The target was a helix-turn-helix transcriptional regulator from Clostridium, or possibly a single domain of it.

Target sequence: MSNIGKLFKESRIKNGLTLQDVSIKTGVSQSYISRIENNFRKDPSVKVVKALSDVYELDFYKVIELML

Starting binder, a 124-residue nanobody (VHH): QVQLVESGGGLVQPGGSLRLSCVASGFTLSGFELGFMGWFRQAPGKEREGLSLIAMSGPAETSYSDSVKGRFTISRDNAKNTVYLQMNSLKPEDTAVYYCVAGVDVGGRTLFYWGQGTQVTVSS

Predicted structure:
């Protein structure tokens, strides 16, 4: 079972970033990022997925594959 | 309703080239935004494999799988909601059904749309 929430949370922690750090970098609210990470938002917008993937240097198409 | 139509598939000899096109249509509802388009493929007996994605709004940022990097090039024509895949130096291993995919943002969520696929066969 693919889980982008776990992937994004682990990536944020690995990069040493707080929710606030990522919110500032992406313009996405801390609560929205948290809901993605905790699997309360399973279908986030493409813009948000791209922004998070860029901050974490994740391969965008592989992240999209997990959502498909 | 959103529809994706692929074209450009066919039979080609090893070392040859093909250019695939995919046209996205049906964005008539308020609040729909085409976020990305791209290409996947599936060969018989294998899992579906992602090839390339391109942003359809803003800068034309692209991503490629390692398996096609350097041989395949994705491009777009935003005025036509069209994406292209230029496939060069084709090998028998590239034989597959090629699918266009689109990610559409609606109300802060993503909906995914797939084309029916176009067959590419690389054989002598």
């Amino acid at each position: 079972m693919s889980n982008i929430g776990k992937l994004f949370k682990e990536s944020r922690i690995k990069n040493g970033l707080t929710l606030q750090d990522v919110s500032i970098k992406t313009g996405v609210s801390q609560s929205y990022i948290s809901r993605i990470e905790n699997n309360f938002r399973k279908d986030p917008s493409v813009k948000v997925v791209k922004a998070l993937s860029d901050v974490y240097e994740l391969d965008f198409y592989k992240v999209i594959e997990l959502m498909l | 309703q959103v529809q994706l139509v692929e074209s450009g598939g066919g039979l080609v000899q090893p070392g040859g080239s093909l250019r695939l096109s995919c046209v996205a249509s049906g964005f008539t509802l308020s609040g729909f935004e085409l976020g990305f388009m791209g290409w996947f493929r599936q060969a018989p007996g294998k899992e579906r494999e992602g090839l390339s994605l391109i942003a359809m709004s803003g800068p034309a940022e692209t991503s490629y799988s390692d398996s096609v990097k350097g041989r395949f090039t994705i491009s777009r024509d935003n005025a036509k909601n069209t994406v292209y895949l230029q496939m060069n130096s084709l090998k028998p291993e590239d034989t597959a059904v090629y699918y266009c995919v689109a990610g559409v943002d609606v109300g802060g969520r993503t909906l995914f749309y797939w084309g029916q696929g176009t067959q590419v066969t690389v054989s002598s």

The site on the target combined nonpolar helical residues (V46, Y61, I64 and M67) with the terminal L68, a loop carrying R41, D43, P44 and S45, and charged helical residues such as K47, K50 and E65. Numbering runs sequentially along each chain and follows no antibody scheme. All structures and binding effects described here were computed, not measured. Each mutant was built on and compared with the current lead, the best design up to that point.

## Mutant 1: V104A/T110A

With V104A/T110A, both in CDR3, predicted affinity rose sharply over the starting design. Binder T110 had rested against target V46 and hydrogen-bonded to the backbone of P44 and V46. Alanine gave up those contacts, kept a backbone hydrogen bond with target D43 and settled against S45, while binder G108 lost its backbone bond to S45. Position 104 went from no stable contact to grazing target V46.

The contacts did not explain the gain. Removing β-branched side chains may have let the loop sit more comfortably, but neither mutation could be credited alone. Both were carried forward.

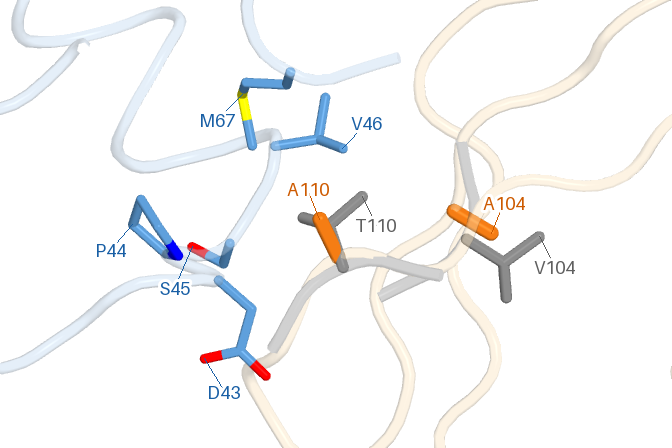
V104A/T110A, with old side chains in gray, new ones in orange, and target D43, P44, S45, V46 and M67 in blue. The close-ups each come from a single predicted structure, whose polar contacts are dashed; the description keeps to bonds found in a majority of the models.

## Mutant 2: G35R/R109P

G35R/R109P, spanning CDR1 and CDR3, was predicted to be strongly deleterious. Binder G35 had lain at the edge of target V46, and R109 had formed a salt bridge with target D43 despite the like-charged R41 nearby. The mutant could not be placed reliably on the target. Proline cannot form that bridge and restricts the backbone, while arginine needs far more room than glycine, so either could have been responsible.

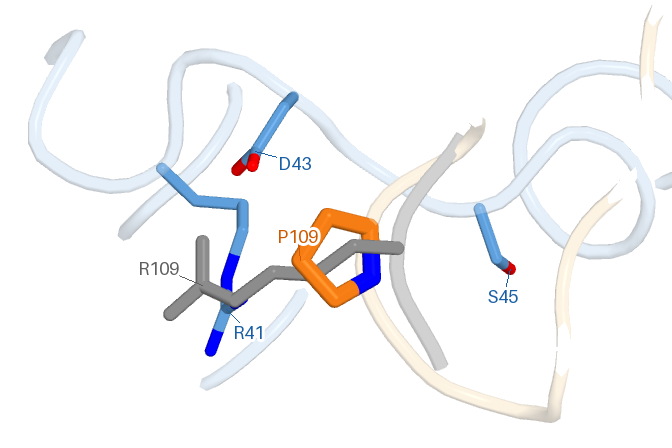
R109P overlaid on the current lead's pose, beside target R41, D43 and S45.

## Mutant 3: L53I

The CDR2 mutation L53I was predicted to be neutral and was not kept. Leucine had lain against target Y61 and I64, whereas isoleucine met F60 and Y61, and binder S63 gained a hydrogen bond to target D59. This nonpolar patch seemed to accept either branching pattern.

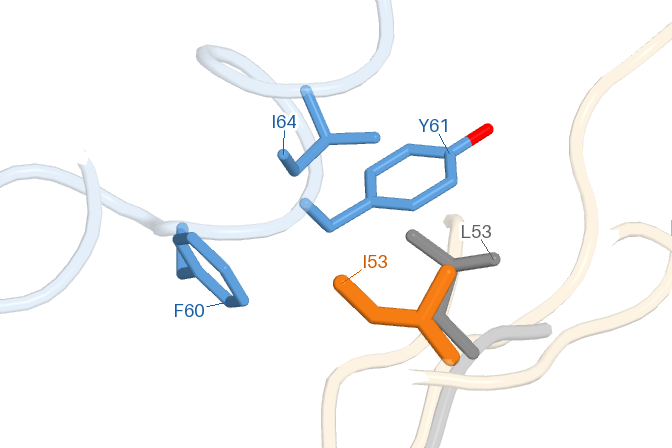
L53I with target F60, Y61 and I64.

## Mutant 4: G103P/A110V

Predicted affinity fell steeply with G103P/A110V in CDR3, and no dependable binding mode emerged. In the current lead, G103 had brushed target V46, and A110 had sat against S45 with its backbone bonded to D43. Proline may have distorted the loop, or valine may have crowded it by restoring a threonine-like branch.

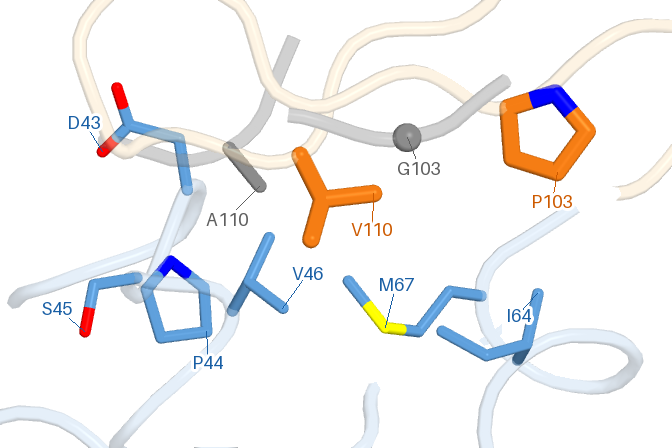
G103P/A110V among target D43, S45, V46, I64 and M67.

## Mutant 5: D105L/F112W

The CDR3 pair D105L/F112W was computed to be highly unfavorable. Binder D105 had accepted hydrogen bonds from the backbone of target V46 and K47, and F112 had covered target M67 and L68. Leucine cannot make those bonds, and tryptophan demands extra space. The modelled complex was too uncertain to show which mattered more.

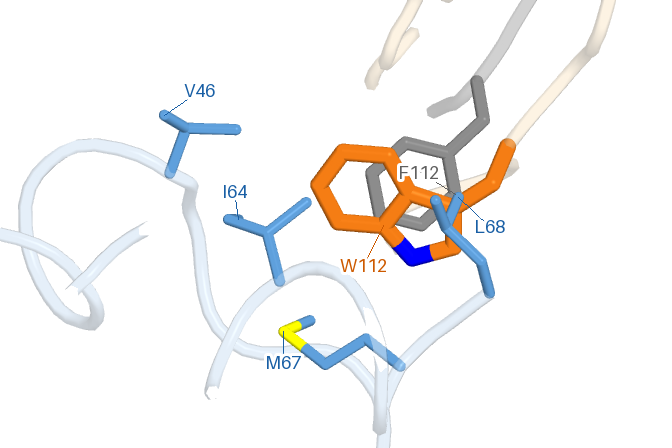
F112W with target V46, I64, M67 and L68.

## Mutant 6: A104W

A104W, in CDR3, lowered predicted affinity. Tryptophan only skimmed target V46, as alanine had, so the large ring added no useful packing. The contacts left the decline unexplained, though this part of the loop may prefer a small residue.

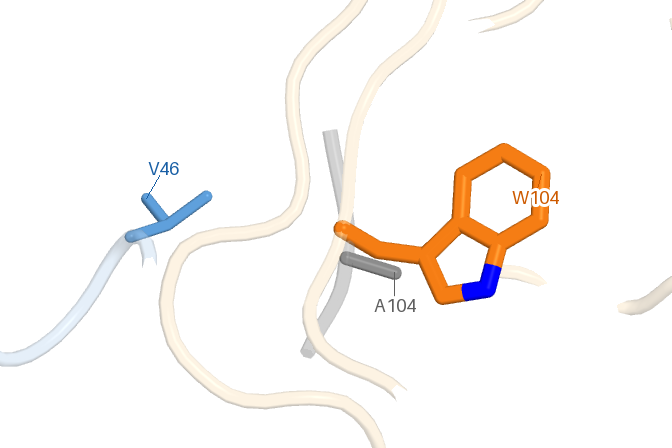
A104W beside target V46.

## Mutant 7: F36Y/G103L

F36Y/G103L, in CDR1 and CDR3, left predicted affinity about where it was. The ring at binder position 36 kept target V46 and F60 but exchanged I64 for K50. L103 reached target V46 and I64, where glycine had offered almost nothing. Binder F112 also gained target I64, while S63 lost Y61. The added nonpolar contact brought no net advantage, and the current lead stood.

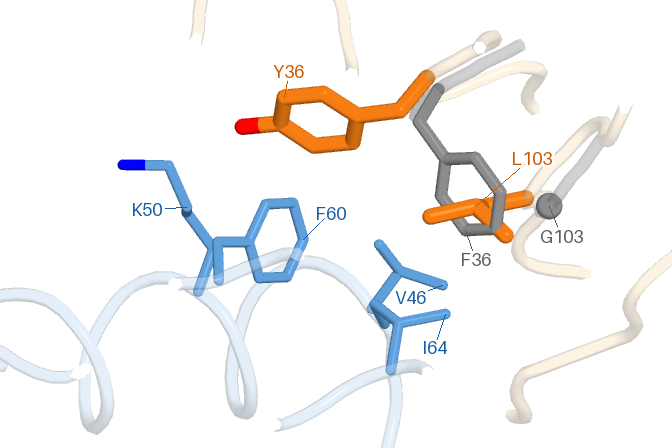
F36Y/G103L with target V46, K50, F60 and I64.

## Mutant 8: E33S/L53M

E33S/L53M, in CDR1 and CDR2, was predicted to be neutral and was set aside. Serine dropped the salt bridge from binder E33 to target K47, and methionine kept target Y61 but not I64. Unless the mutations offset each other, neither lost contact was worth much. Exposed salt bridges often contribute little because water competes for both charges.

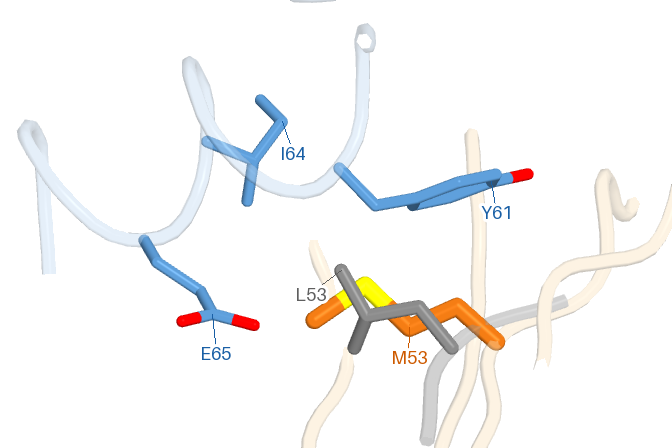
L53M near target Y61, I64 and E65.

## Mutant 9: D105L

On its own, the CDR3 mutation D105L caused a large fall in predicted affinity and left no trustworthy model of the complex. Aspartate had nestled against target S45 and V46 while bonding to the backbone of V46 and K47, at the start of a helix. Backbone NH groups there lack partners within the helix, and a carboxylate caps them well. Leucine, similar in shape but nonpolar, presumably left them unsatisfied.

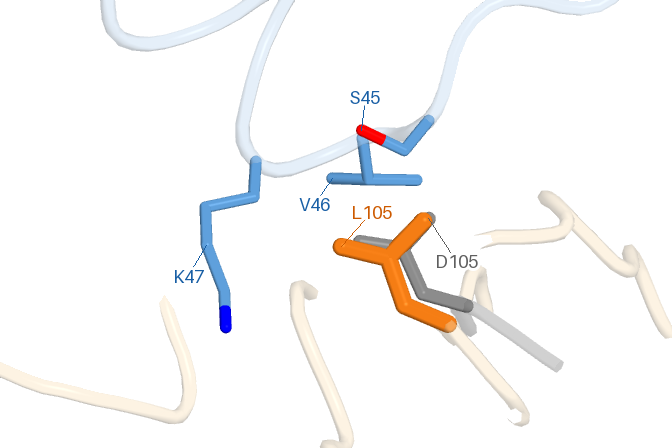
D105L superimposed on the current lead's pose, with target S45, V46 and K47.

## Mutant 10: L53W/D105W

Placing tryptophans in CDR2 and CDR3, as L53W/D105W, was computed to be very unfavorable. The binder's position became uncertain, so no new contacts could be read. Losing the D105 bonds to target V46 and K47 was probably enough, leaving open whether W53 could fit against target Y61 and I64 as leucine had.

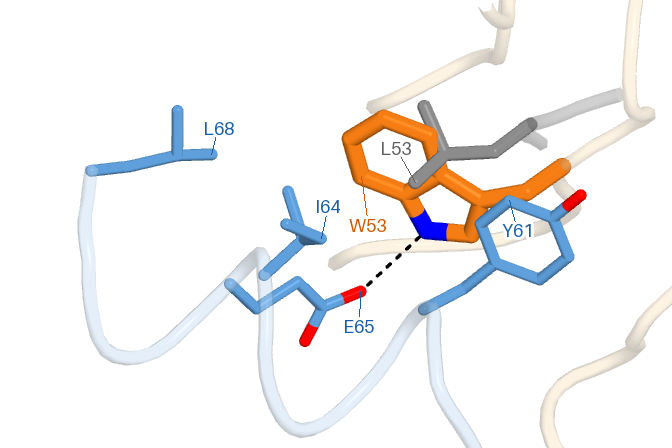
L53W with target Y61, I64, E65 and L68.

## Mutant 11: G108N/A110F

Predicted affinity dropped far below the current lead's with G108N/A110F in CDR3, and no credible arrangement was found. Binder G108 had lightly touched target Y32 and S45, while A110 had lain close along D43 and S45. A phenyl ring may not have fitted there, or the turn may have needed glycine's flexibility.

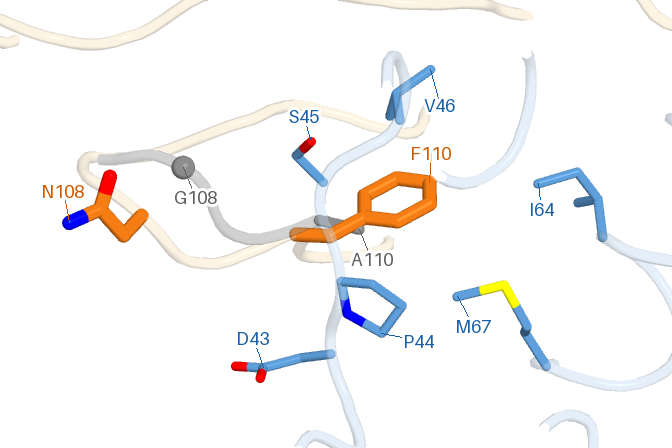
G108N/A110F near target D43, P44, S45, V46, I64 and M67.

## Mutant 12: L111R

L111R, in CDR3, was predicted to be beneficial. Leucine had made no lasting contact with the target, whereas arginine formed a salt bridge with target D43, which binder R109 also engaged. The gain plausibly came from giving an idle position a long, positive side chain that could reach this acidic loop residue. The current lead became V104A/T110A/L111R.

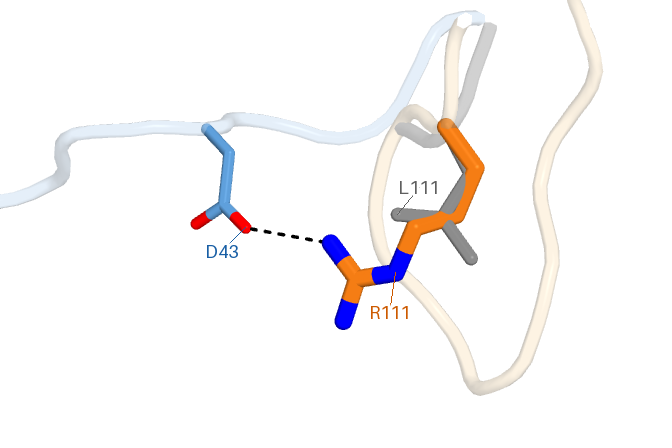
L111R beside target D43.

## Mutant 13: L34G/D105N

L34G/D105N, in CDR1 and CDR3, was predicted to be severely deleterious. Binder L34 had leaned on target V46, K47 and K50, but glycine merely grazed S45 and V46. N105 left the helix backbone and hydrogen-bonded to target D43.

The binder shifted: among other changes, its R48 traded a bond to target L68 for a salt bridge with E65, and its A55 and S63 lost target Y61. Both the missing leucine and the neutralized cap could have contributed.

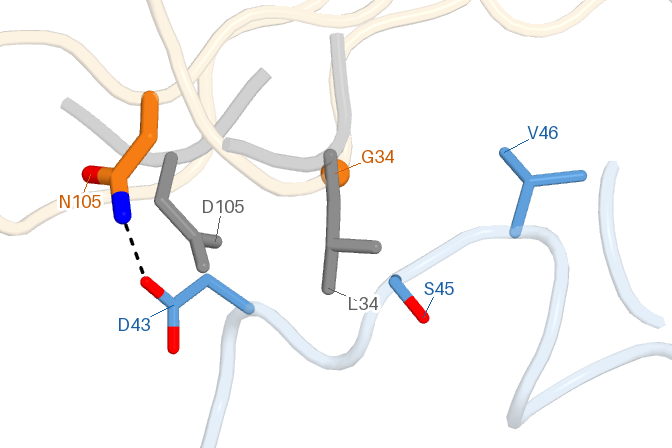
L34G/D105N with target D43, S45 and V46, the earlier binder overlaid on the new pose.

## Mutant 14: D105P/G108D

With D105P/G108D in CDR3, predicted affinity fell heavily, and the binding mode was unresolved. Proline has no side-chain acceptor for the backbone of target V46 and K47, a likely sufficient cause. An aspartate at binder position 108, where glycine had skirted target Y32 and S45, evidently did not compensate.

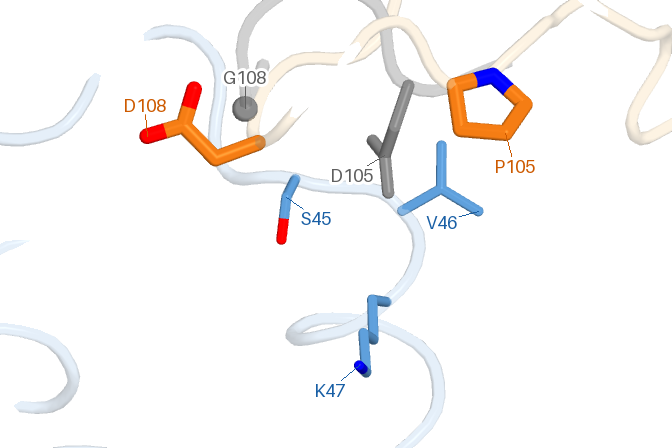
D105P/G108D laid over the current lead's pose, with target S45, V46 and K47.

## Mutant 15: T62I

T62I in CDR2 made no appreciable difference to predicted affinity and was not adopted. Threonine and isoleucine each made only glancing contact with target Y61, suggesting that polarity mattered little at this peripheral position.

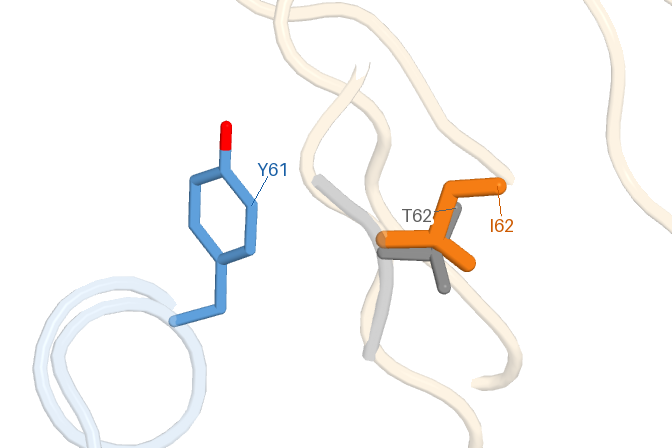
T62I next to target Y61.

## Mutant 16: E33D/F112M

E33D/F112M, in CDR1 and CDR3, was computed to be unfavorable. D33 formed a salt bridge with target K47, which E33 scarcely reached in the current lead, and M112 retained contact with target M67 and L68. Binder E61 gained a bridge to target K50 and F36 gained V46, but binder L34 came away from target V46, K47 and K50. Losing that packing, or the flat ring at 112, may have outweighed the new charge pairs.

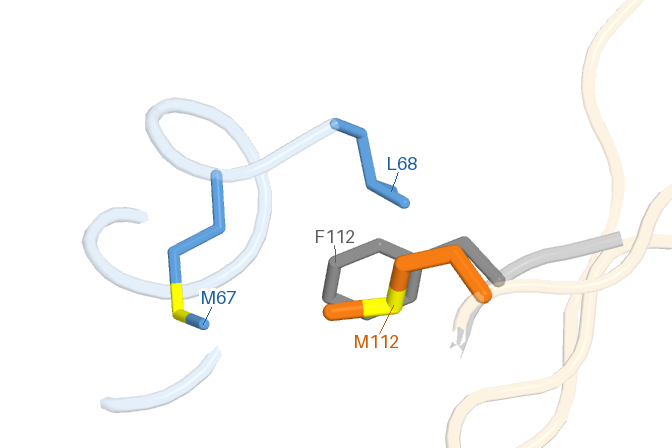
F112M with target M67 and L68.

## Mutant 17: D105A

The single CDR3 mutation D105A sharply reduced predicted affinity. The hydrogen bonds to target V46 and K47 disappeared, and the binder adopted a different orientation, with alanine just brushing target D43. Since a small nonpolar residue fared poorly, as leucine had, the missing carboxylate was a better explanation than crowding.

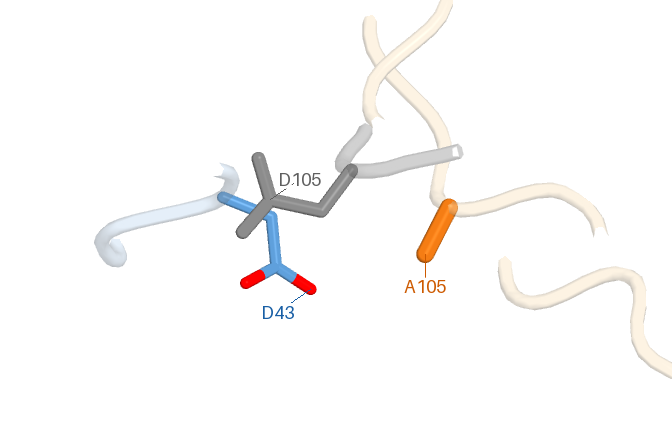
D105A near target D43, with the earlier binder superimposed on the new pose.

## Mutant 18: V101W

V101W, at the base of CDR3, was computed to be strongly unfavorable. Valine had contacted target L68, and tryptophan reached I64 as well, but binder L34 lost its hold on target V46, K47 and K50. The bulky ring may have acted as a wedge, gaining contact locally while loosening it elsewhere.

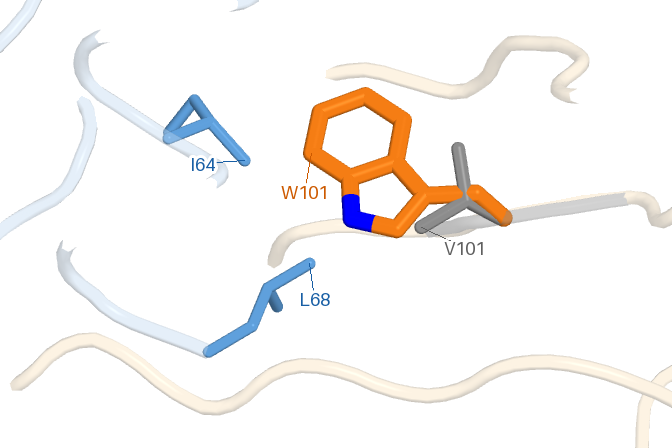
V101W with target I64 and L68, the earlier binder laid over the new pose.

## Mutant 19: L34Y/F36Y

A large fall in predicted affinity followed L34Y/F36Y in CDR1. Y34 kept target V46 and K47 but lost K50, while Y36 added V46 to its contact with I64. Farther away, backbone hydrogen bonds from binder A55 to target Y61 and from binder Y64 to target K62 vanished. F36Y had been tolerated alongside G103L, so suspicion fell on the bulk at position 34, though it was never tested alone.

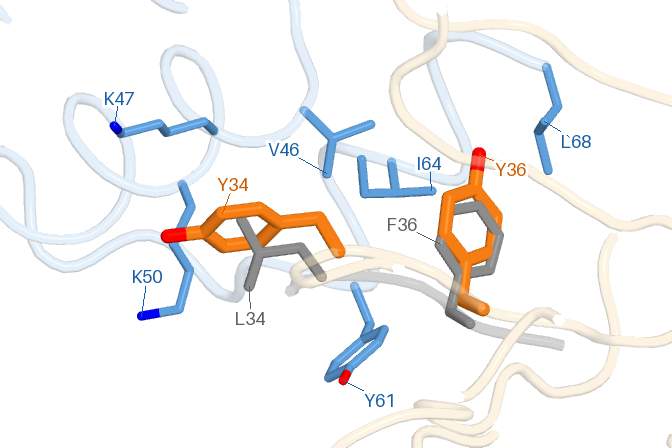
L34Y/F36Y among target V46, K47, K50, Y61, I64 and L68.

## What the predictions favored

The best design of the series was V104A/T110A/L111R. Its predicted affinity was far above that of the starting design, and its interface was modelled with moderate confidence.

Final sequence: QVQLVESGGGLVQPGGSLRLSCVASGFTLSGFELGFMGWFRQAPGKEREGLSLIAMSGPAETSYSDSVKGRFTISRDNAKNTVYLQMNSLKPEDTAVYYCVAGADVGGRARFYWGQGTQVTVSS

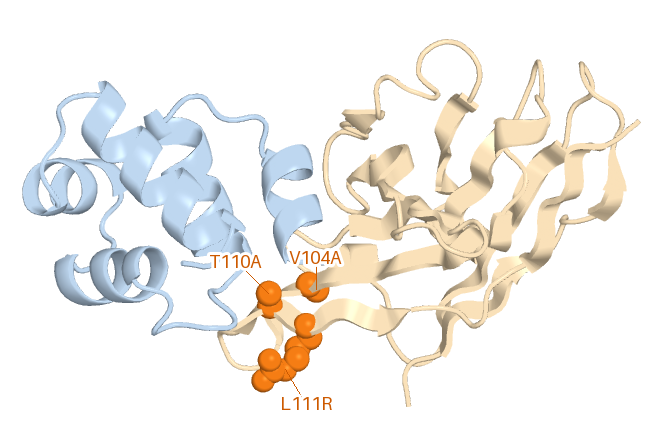
The whole final complex, with the target in pale blue, the binder in pale orange and the mutated side chains as orange spheres.

Above all, the predictions favored aspartate at binder position 105, capping the target helix at V46 and K47. Every mutant that replaced it fared far worse. Nearby, they favored alanines at 104 and 110, taken as a pair, and arginines at 109 and 111 facing target D43.

The modelled nonpolar interface rested on binder L34 against target V46, K47 and K50, binder F36 and L53 around target I64 and Y61, and binder F40, V101, F112 and W114 around target L68. Position 53 accepted other medium-sized nonpolar side chains, and position 62 accepted isoleucine.

The predictions argued against tryptophan at 101 or 104 and against changes that dislodged L34. Prolines in CDR3, larger residues at 110 and replacements for G35 or G108 also looked risky, although they appeared only in double mutants. Extra contacts were not in themselves enough to raise predicted affinity.